# Mutating a nanobody against a SpoIIAA-like protein

The target is a SpoIIAA-like protein from Rufibacter. The site spans several strands, their neighboring loops and part of a helix, mixing hydrophobic patches with charged side chains.

Target sequence: MTFRIIDTGMVTIARNPFYQLRVEETENRLYIIIKGAWDTQQELSHYAGHIKEALAILHPGFSILCDMREMGECSAAVQEIFLNVQRMIMAAGVDQIAEVHTLHNPGSEMAIELAKESKIPLNIFDSPEDALAWLSDLPTQP

Starting nanobody (VHH): QVQLQESGGGLVQPGGSLRLSCAASGTISSIFEMGWYRQAPGKERELVASIFIGGSTEYAESVEGRFTISRDNVKNTLYLQMNSLKPEDTAMYYCRDDDRESWGQGTQVTVSS

Computed backbone of the complex, before any changes:
């Protein structure tokens, strides 16, 4: 199936059963949707590479909106992939990260513990609308 | 699961207007991307317009400037305003939740003199 899309600043980096990555260039923002639990599947070997592609489009001071509501618990090996990516994001100069979680979800609790280890600037929400509104209201200074 | 139901299609003369609606059974403010697609007889289904949660929109070149996609999170409804309709716009129009790849049943638009 062939689609033609006219996009004035939106770039899709990856779209697969496990995650989506999109960059909104005009807002200098990365959108990440995590879908389900990540075990040892082929698509996970590409995740860090896709993040690297997204970071190449973004500029220091970028923001991230990440949907974690469908994330399940992951193996230690997969958690190391998450940590490596979070360190890449920190090195690229992220300003703020808004994550959308389902309360009392074991996958969400795991993600919070990983964020403590990597020290990403994490802010947690229970709806994408609230998370986006928060990111849009942030002062852009200094 | 969000259930989608399109309405507002019909027969219209060239140059006319229609507004399509897509009623959702659940909250659409939690959906990052929604879109309208169309399929004419003998052709592949194609993207017409999409709208992202932050309000960014994308349009096929063939409809840009004539069609407007919008969403109403209070009414849980996605709209497609179609102006200056042409015979080439004749198709079955589908609403889609692009996050979950869920489709509506479709509504027919026929543009004929």
């Amino acid at each position: 199936m062939t689609f033609r899309i006219i996009d004035t600043g939106m770039v899709t980096i990856a779209r697969n059963p496990f995650y989506q990555l999109r960059v909104e260039e005009t807002e200098n923002r990365l959108y990440i949707i995590i879908k389900g639990a990540w075990d040892t599947q082929q698509e996970l070997s590409h995740y860090a590479g896709h993040i690297k592609e997204a970071l190449a489009i973004l500029h220091p001071g970028f923001s991230i909106l990440c949907d974690m509501r469908e994330m399940g618990e992951c193996s230690a090996a997969v958690q190391e992939i998450f940590l490596n990516v979070q360190r890449m994001i920190m090195a690229a100069g992220v300003d703020q990260i808004a994550e959308v979680h389902t309360l009392h979800n074991p996958g969400s609790e795991m993600a919070i513990e990983l964020a403590k280890e990597s020290k990403i600037p994490l802010n947690i929400f229970d709806s994408p609308e609230d998370a986006l509104a928060w990111l849009s209201d942030l002062p852009t200074q200094p | 699961q969000v259930q989608l139901q399109e309405s507002g299609g019909g027969l219209v003369q060239p140059g006319g207007s229609l507004r399509l609606s897509c009623a959702a059974s659940g909250t659409i403010s939690s959906i990052f991307e929604m879109g309208w697609y169309r399929q004419a007889p003998g052709k592949e289904r194609e993207l017409v317009a999409s709208i992202f949660i932050g309000g960014s929109t994308e349009y096929a070149e063939s409809v840009e400037g004539r069609f407007t996609i919008s969403r109403d999170n209070v009414k849980n409804t996605l709209y497609l305003q179609m102006n200056s309709l042409k015979p080439e716009d004749t198709a079955m129009y589908y609403c889609r939740d692009d996050d979950r790849e869920s489709w509506g049943q479709g509504t027919q638009v026929t543009v004929s003199s």

Every structure and binding outcome here is computed rather than measured. Residues are numbered sequentially along each chain, not by an antibody scheme. All mutations are in the binder, mostly in its recognition loops, CDR1 to CDR3. Each variant is built on and compared with the working design, the best one so far.

## E58W

E58 in CDR2 rests against target I5, I6 and D7, close to D7's matching negative charge. Tryptophan here is predicted to impair binding. No reliable pose emerges, but its bulk may cost more than removing the repulsion gains.

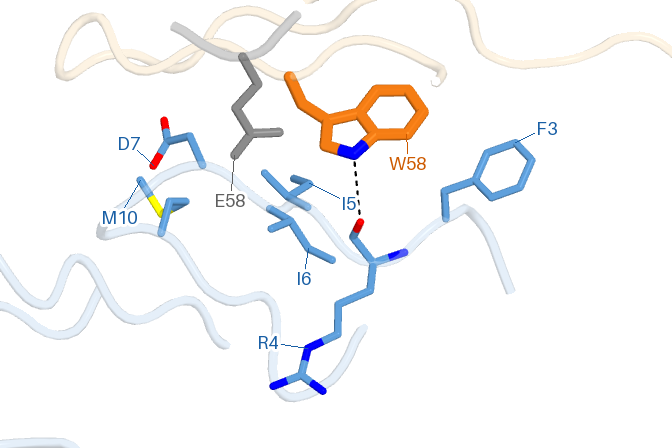
E58W near target I5, I6 and D7, with the old side chain gray, the new one orange and target residues blue. These views use one predicted model apiece and draw its polar contacts as dashes; only those that persist from model to model count as bonds in the text.

## S29G+S30D

In CDR1, S29 touches target E129, and S30 makes a backbone hydrogen bond to target R69. The pair of mutations is expected to help and joins the working design.

G29 bonds backbone to backbone with target E129, and binder N73 gains a hydrogen bond to the same residue. D30 keeps the bond to target R69 and meets target P128, while binder E58 leaves target D7. Glycine's flexibility may let the loop settle against the helix, though neither mutation is tested alone.

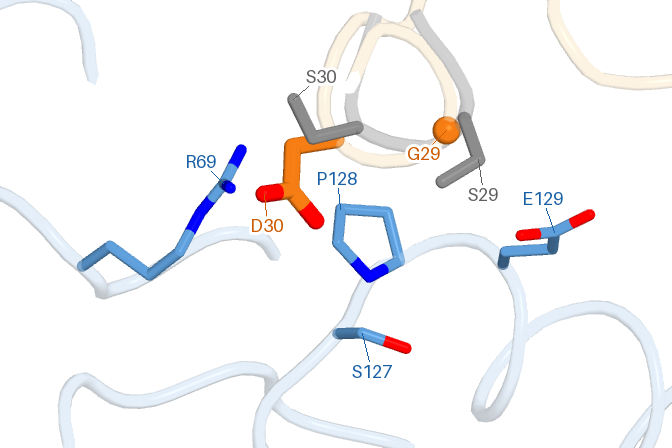
S29G+S30D beside target R69, P128 and E129.

## F52L+G54S+D98E

In CDR2, F52 lies against target M10, R22 and Y31, and G54 grazes target L132. D98 in CDR3 has no steady partner. The predicted effect is strongly negative. Losing the aromatic ring may matter, but there is no dependable pose to show it.

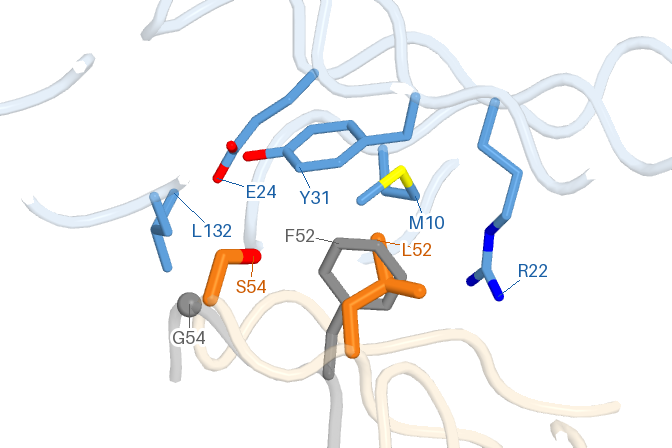
F52L+G54S among target M10, R22, E24 and Y31.

## R100Y

R100 in CDR3 sits near another positive charge, target R69. Tyrosine is expected to reduce affinity. Y100 touches target E70 and binder D99 reaches target I33, but G29 loses its backbone bond to target E129. That loss may outweigh the relief from repulsion.

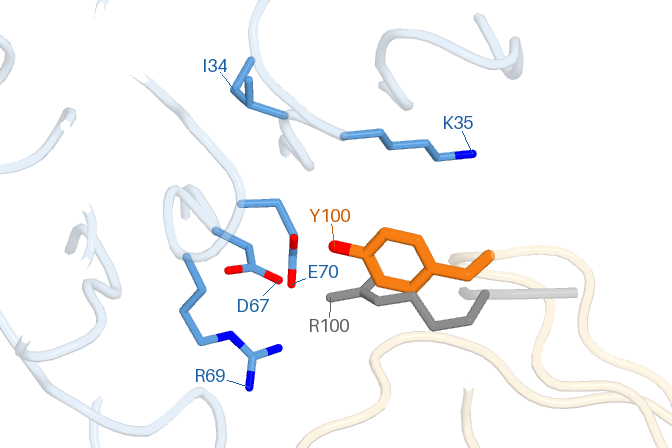
R100Y near target D67, R69 and E70.

## I28L+D99S+R100Y

I28 in CDR1 has no lasting contact, D99 in CDR3 brushes target K35, and R100 neighbors target R69. This combination is expected to hurt. L28 stays unengaged, S99 skims target I33 and K35, and Y100 hydrogen-bonds to target D67 and R69. These contacts do not explain the decline.

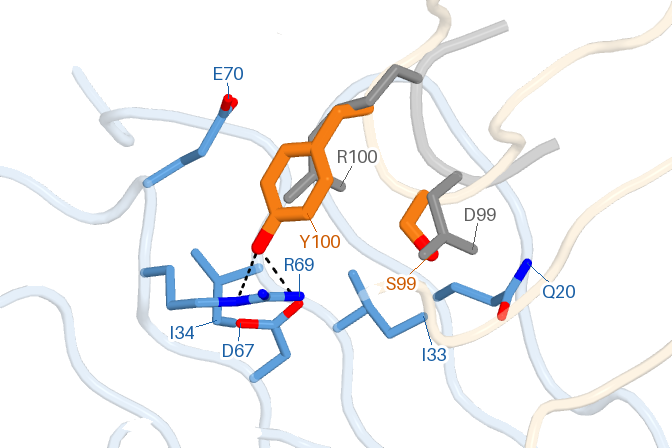
D99S+R100Y near target I33, D67, R69 and E70.

## T57E+Y59F+R100V

In CDR2, T57 lightly touches target I6 and D7, while Y59 leans on target I6 and bonds backbone to backbone with target R4. R100 lies by target R69. The variant is predicted to impair binding severely, and its placement is uncertain. A glutamate near target D7 could be repelled, though any of the three may contribute.

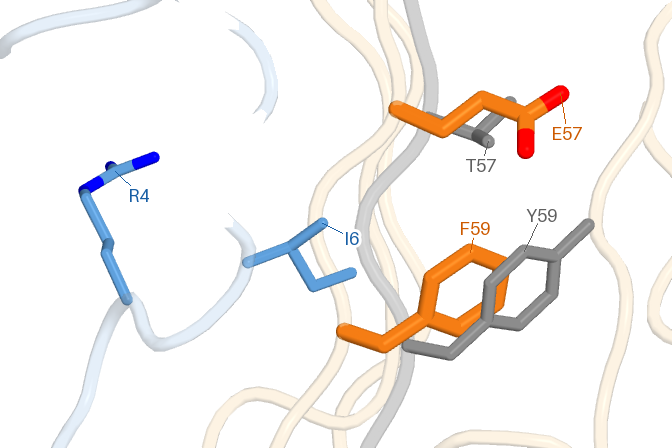
T57E+Y59F beside target R4 and I6.

## F52M+I53G+T57V

F52 covers target M10, R22 and Y31, I53 meets P128 and L132 on the target helix, and T57 grazes target I6 and D7. These CDR2 mutations are expected to reduce affinity sharply. No trustworthy pose results. Stripping away I53's side chain along with F52's ring plausibly removes too much hydrophobic surface.

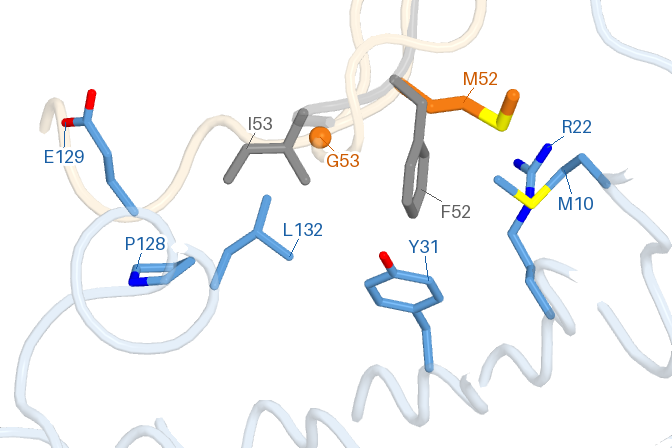
F52M+I53G laid onto the working design's pose, near target M10, Y31, P128 and L132.

## D98E

D98 makes no consistent contact with the target. Lengthening it to glutamate is predicted to leave binding about the same, and the working design keeps aspartate. E98 also finds no partner, which probably explains the neutral result.

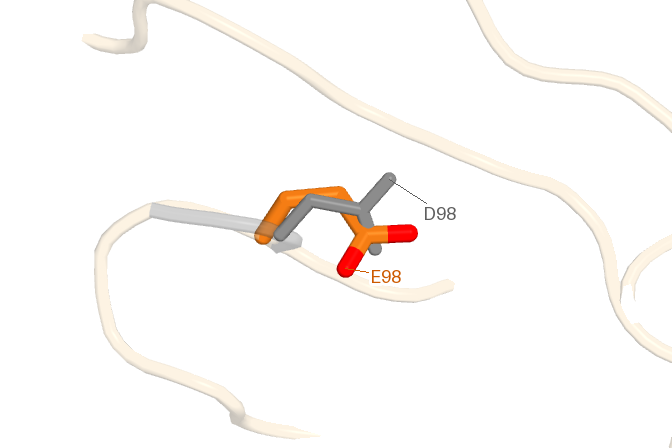
D98E, with no target residue close enough to draw.

## G29D+I53V+S56R

G29 holds the backbone bond to target E129, I53 rests on target P128 and L132, and S56 in CDR2 hydrogen-bonds to target D7 and E24. The predicted effect is large and negative. Without a reliable pose, the causes are guesses: aspartate may repel target E129, valine may underfill the helix contact, and arginine may crowd serine's spot.

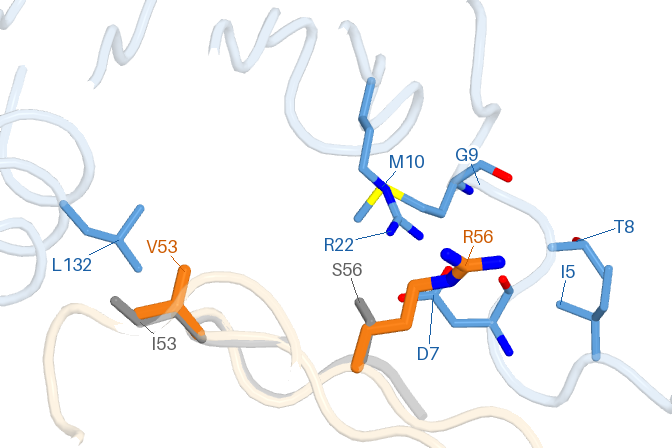
I53V+S56R laid onto the working design's pose, near target D7, M10, R22 and L132.

## F32L+G54I+D98Y

F32 in CDR1 nestles among target I33, L65, D67 and P128. G54 just reaches target L132, and D98 is unpartnered. The variant is expected to hurt badly and cannot be placed with confidence. Leucine may fill F32's hollow poorly, though the two enlarged side chains could also interfere.

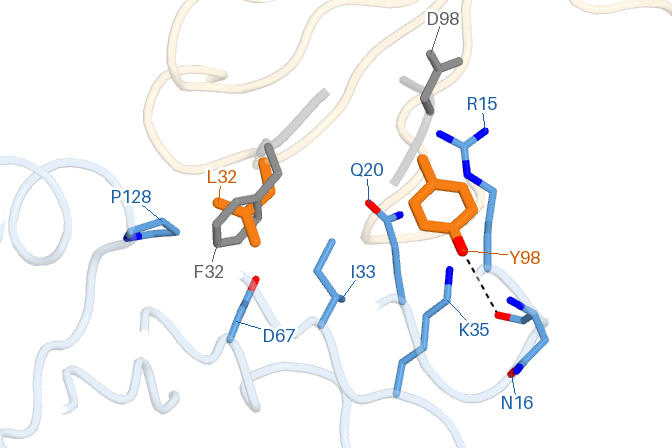
F32L+D98Y near target R15, I33, D67 and P128.

## F52L+D98E

F52 contacts target M10, R22 and Y31, while D98 has no regular partner. The pair is predicted to impair binding greatly.

L52 keeps those three neighbors and E98 forms a salt bridge with target R15, but the pose shifts, and binder G29 and N73 lose their bonds to target E129. Since D98E alone is neutral, leucine looks responsible in this setting, perhaps by reseating the binder at CDR1's expense.

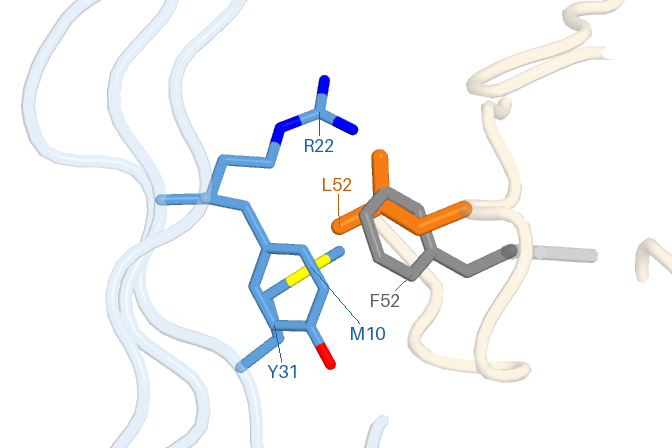
F52L against target M10, R22 and Y31.

## F32D+G54S+D98F

F32 occupies the hollow around target I33, L65, D67 and P128, G54 skims target L132, and D98 holds nothing steadily. Affinity is expected to fall steeply. The pose is unresolved, but burying a charge in F32's largely hydrophobic niche is a likely penalty.

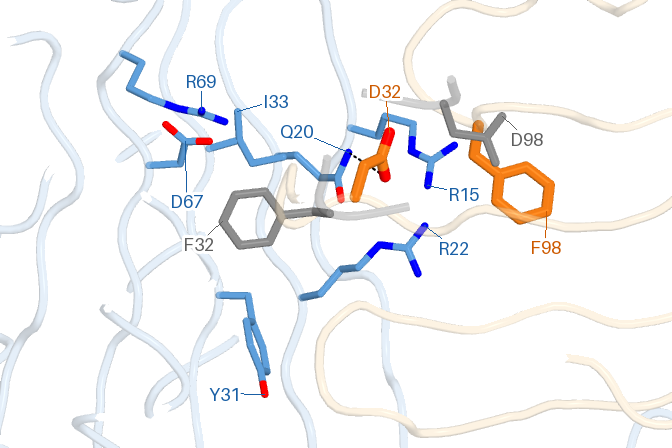
F32D+D98F near target R15, Y31, I33 and D67.

## G29V+F52H+R100L

G29 bonds to the backbone of target E129, F52 sits on target M10, R22 and Y31, and R100 is near target R69. The predicted effect is heavily negative, with no convincing pose. Valine may restrict the CDR1 backbone, and polar histidine may suit the hydrophobic patch less well.

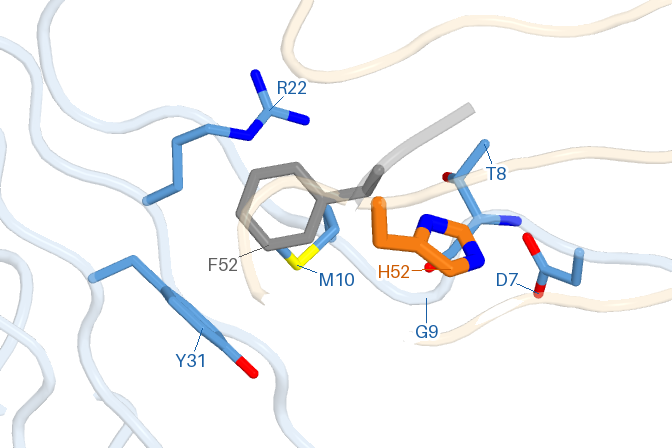
F52H near target M10, R22 and Y31.

## F32L+I53L

F32 touches target I33, L65, D67 and P128, and I53 touches target P128 and L132. Two leucines are expected to reduce affinity. L53 preserves both helix contacts, whereas L32 retains only target I33. This points to the missing ring, although the mutations are not separated.

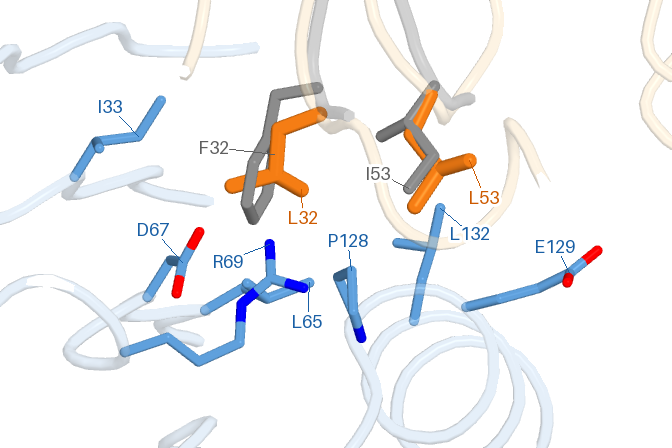
F32L+I53L among target I33, L65, P128 and L132.

## F52L+G54S+D99S

F52 rests on target M10, R22 and Y31, while G54 and D99 only brush target L132 and K35, respectively. The variant is predicted to improve binding and becomes the working design.

The pose shifts. L52 keeps target M10 and Y31, S54 hydrogen-bonds to target E24 and touches Y31, and S99 meets target I33. Binder S50 and E58 gain hydrogen bonds to target R15 and T12, respectively, while N73 loses its bond to target E129. Given leucine's earlier results, it seems to need this company, with the small serines perhaps supporting the new orientation.

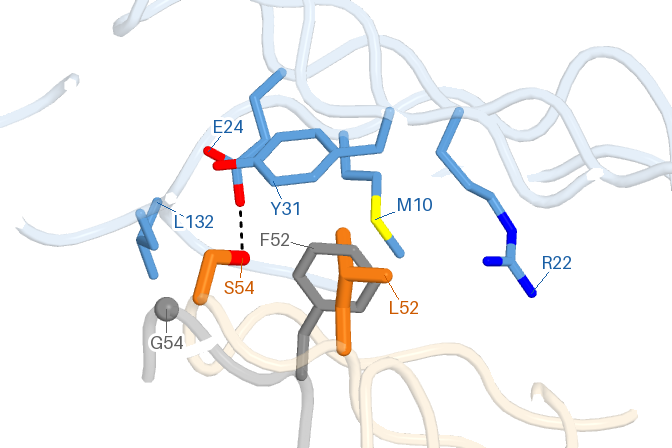
F52L+G54S beside target M10, R22, E24 and Y31.

## L52F+Y59S+E101W

L52 touches target M10 and Y31, Y59 now has no steady contact, and E101 in CDR3 forms a salt bridge with target K35. These mutations are expected to hurt considerably.

F52 adds target R22 and I33, and S59 bonds to the backbone of target I6, but W101 merely grazes target P17. The pose moves and G29 loses its bond to target E129. That and the lost salt bridge may outweigh the added packing.

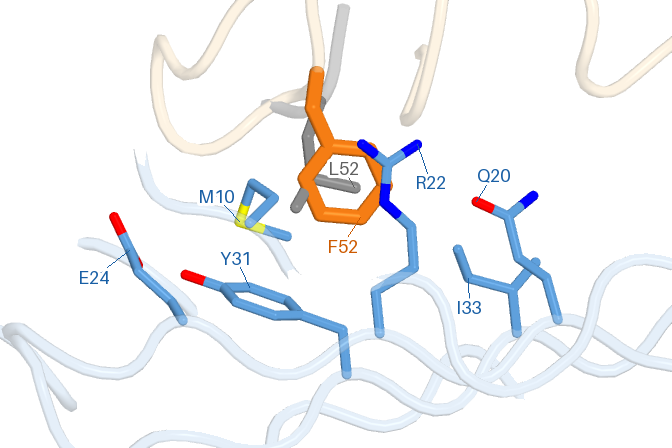
L52F among target M10, R22, Y31 and I33.

## D98E alongside L52, S54 and S99

D98 now has a salt bridge to target R15 and a backbone hydrogen bond to target K35. Glutamate is expected to enhance affinity, and it is carried forward.

E98 keeps both interactions and adds a hydrogen bond to target Q20. Binder S99 trades target I33 for a hydrogen bond to target D67, and E101 releases target K35. The extra reach probably pays because this pose puts partners within range.

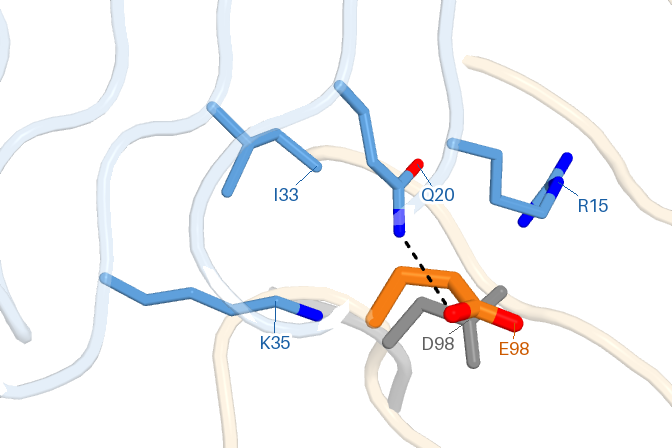
D98E near target R15, Q20, I33 and K35.

## I31T+R100I

I31 in CDR1 grazes target P128. R100, still near target R69, now has a salt bridge with target E70. The predicted effect is negative. T31 makes no steady contact, I100 touches target E70 without pairing charges, and G29 loses its backbone bond as D30 approaches the like-charged target E129. Either loop could account for the decline.

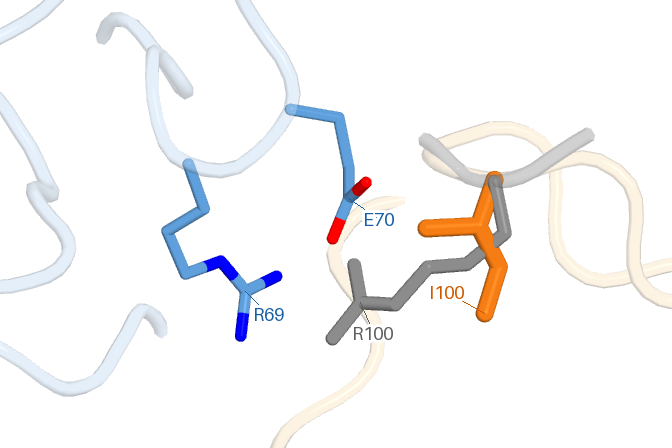
R100I beside target R69 and E70.

## The final design: S29G+S30D+F52L+G54S+D98E+D99S

The best design overall carries these six mutations and is predicted to bind far better than the start, with a confidently modelled interface.

Final sequence: QVQLQESGGGLVQPGGSLRLSCAASGTIGDIFEMGWYRQAPGKERELVASILISGSTEYAESVEGRFTISRDNVKNTLYLQMNSLKPEDTAMYYCRDESRESWGQGTQVTVSS

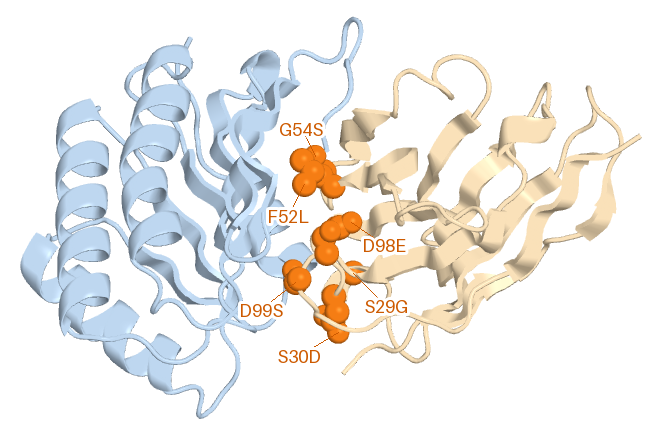
The final complex, with the target pale blue, the binder pale orange and side chains that differ from the start as orange spheres.

## What this target wants

The predictions favor a hydrophobic center: aromatic F32 against target I33, L65 and P128, a large aliphatic residue at 53 against the target helix, and a hydrophobic residue at 52 over target M10 and Y31. Leucine at 52 is favored only together with S54 and S99. In CDR1, they favor G29 with D30, and G29's backbone bond to target E129 disappears in several weaker variants.

Around that center, they favor acidic and small polar side chains. Binder E33, E58 and E98 pair with target R15, and the first two also with target R22. Serines 54 and 56 bond to target E24, and S99 to target D67. Serine at 99 appears especially important, since it alone separates the final design from the much weaker F52L+G54S+D98E. R100 pairs with target E70, and every variant replacing it fares worse.

The predictions argue against shrinking or charging position 32, putting tryptophan at 58, or replacing a residue merely because a like charge is nearby. They also favor retesting mutations after the pose shifts, as D98E goes from neutral to helpful once its surroundings change.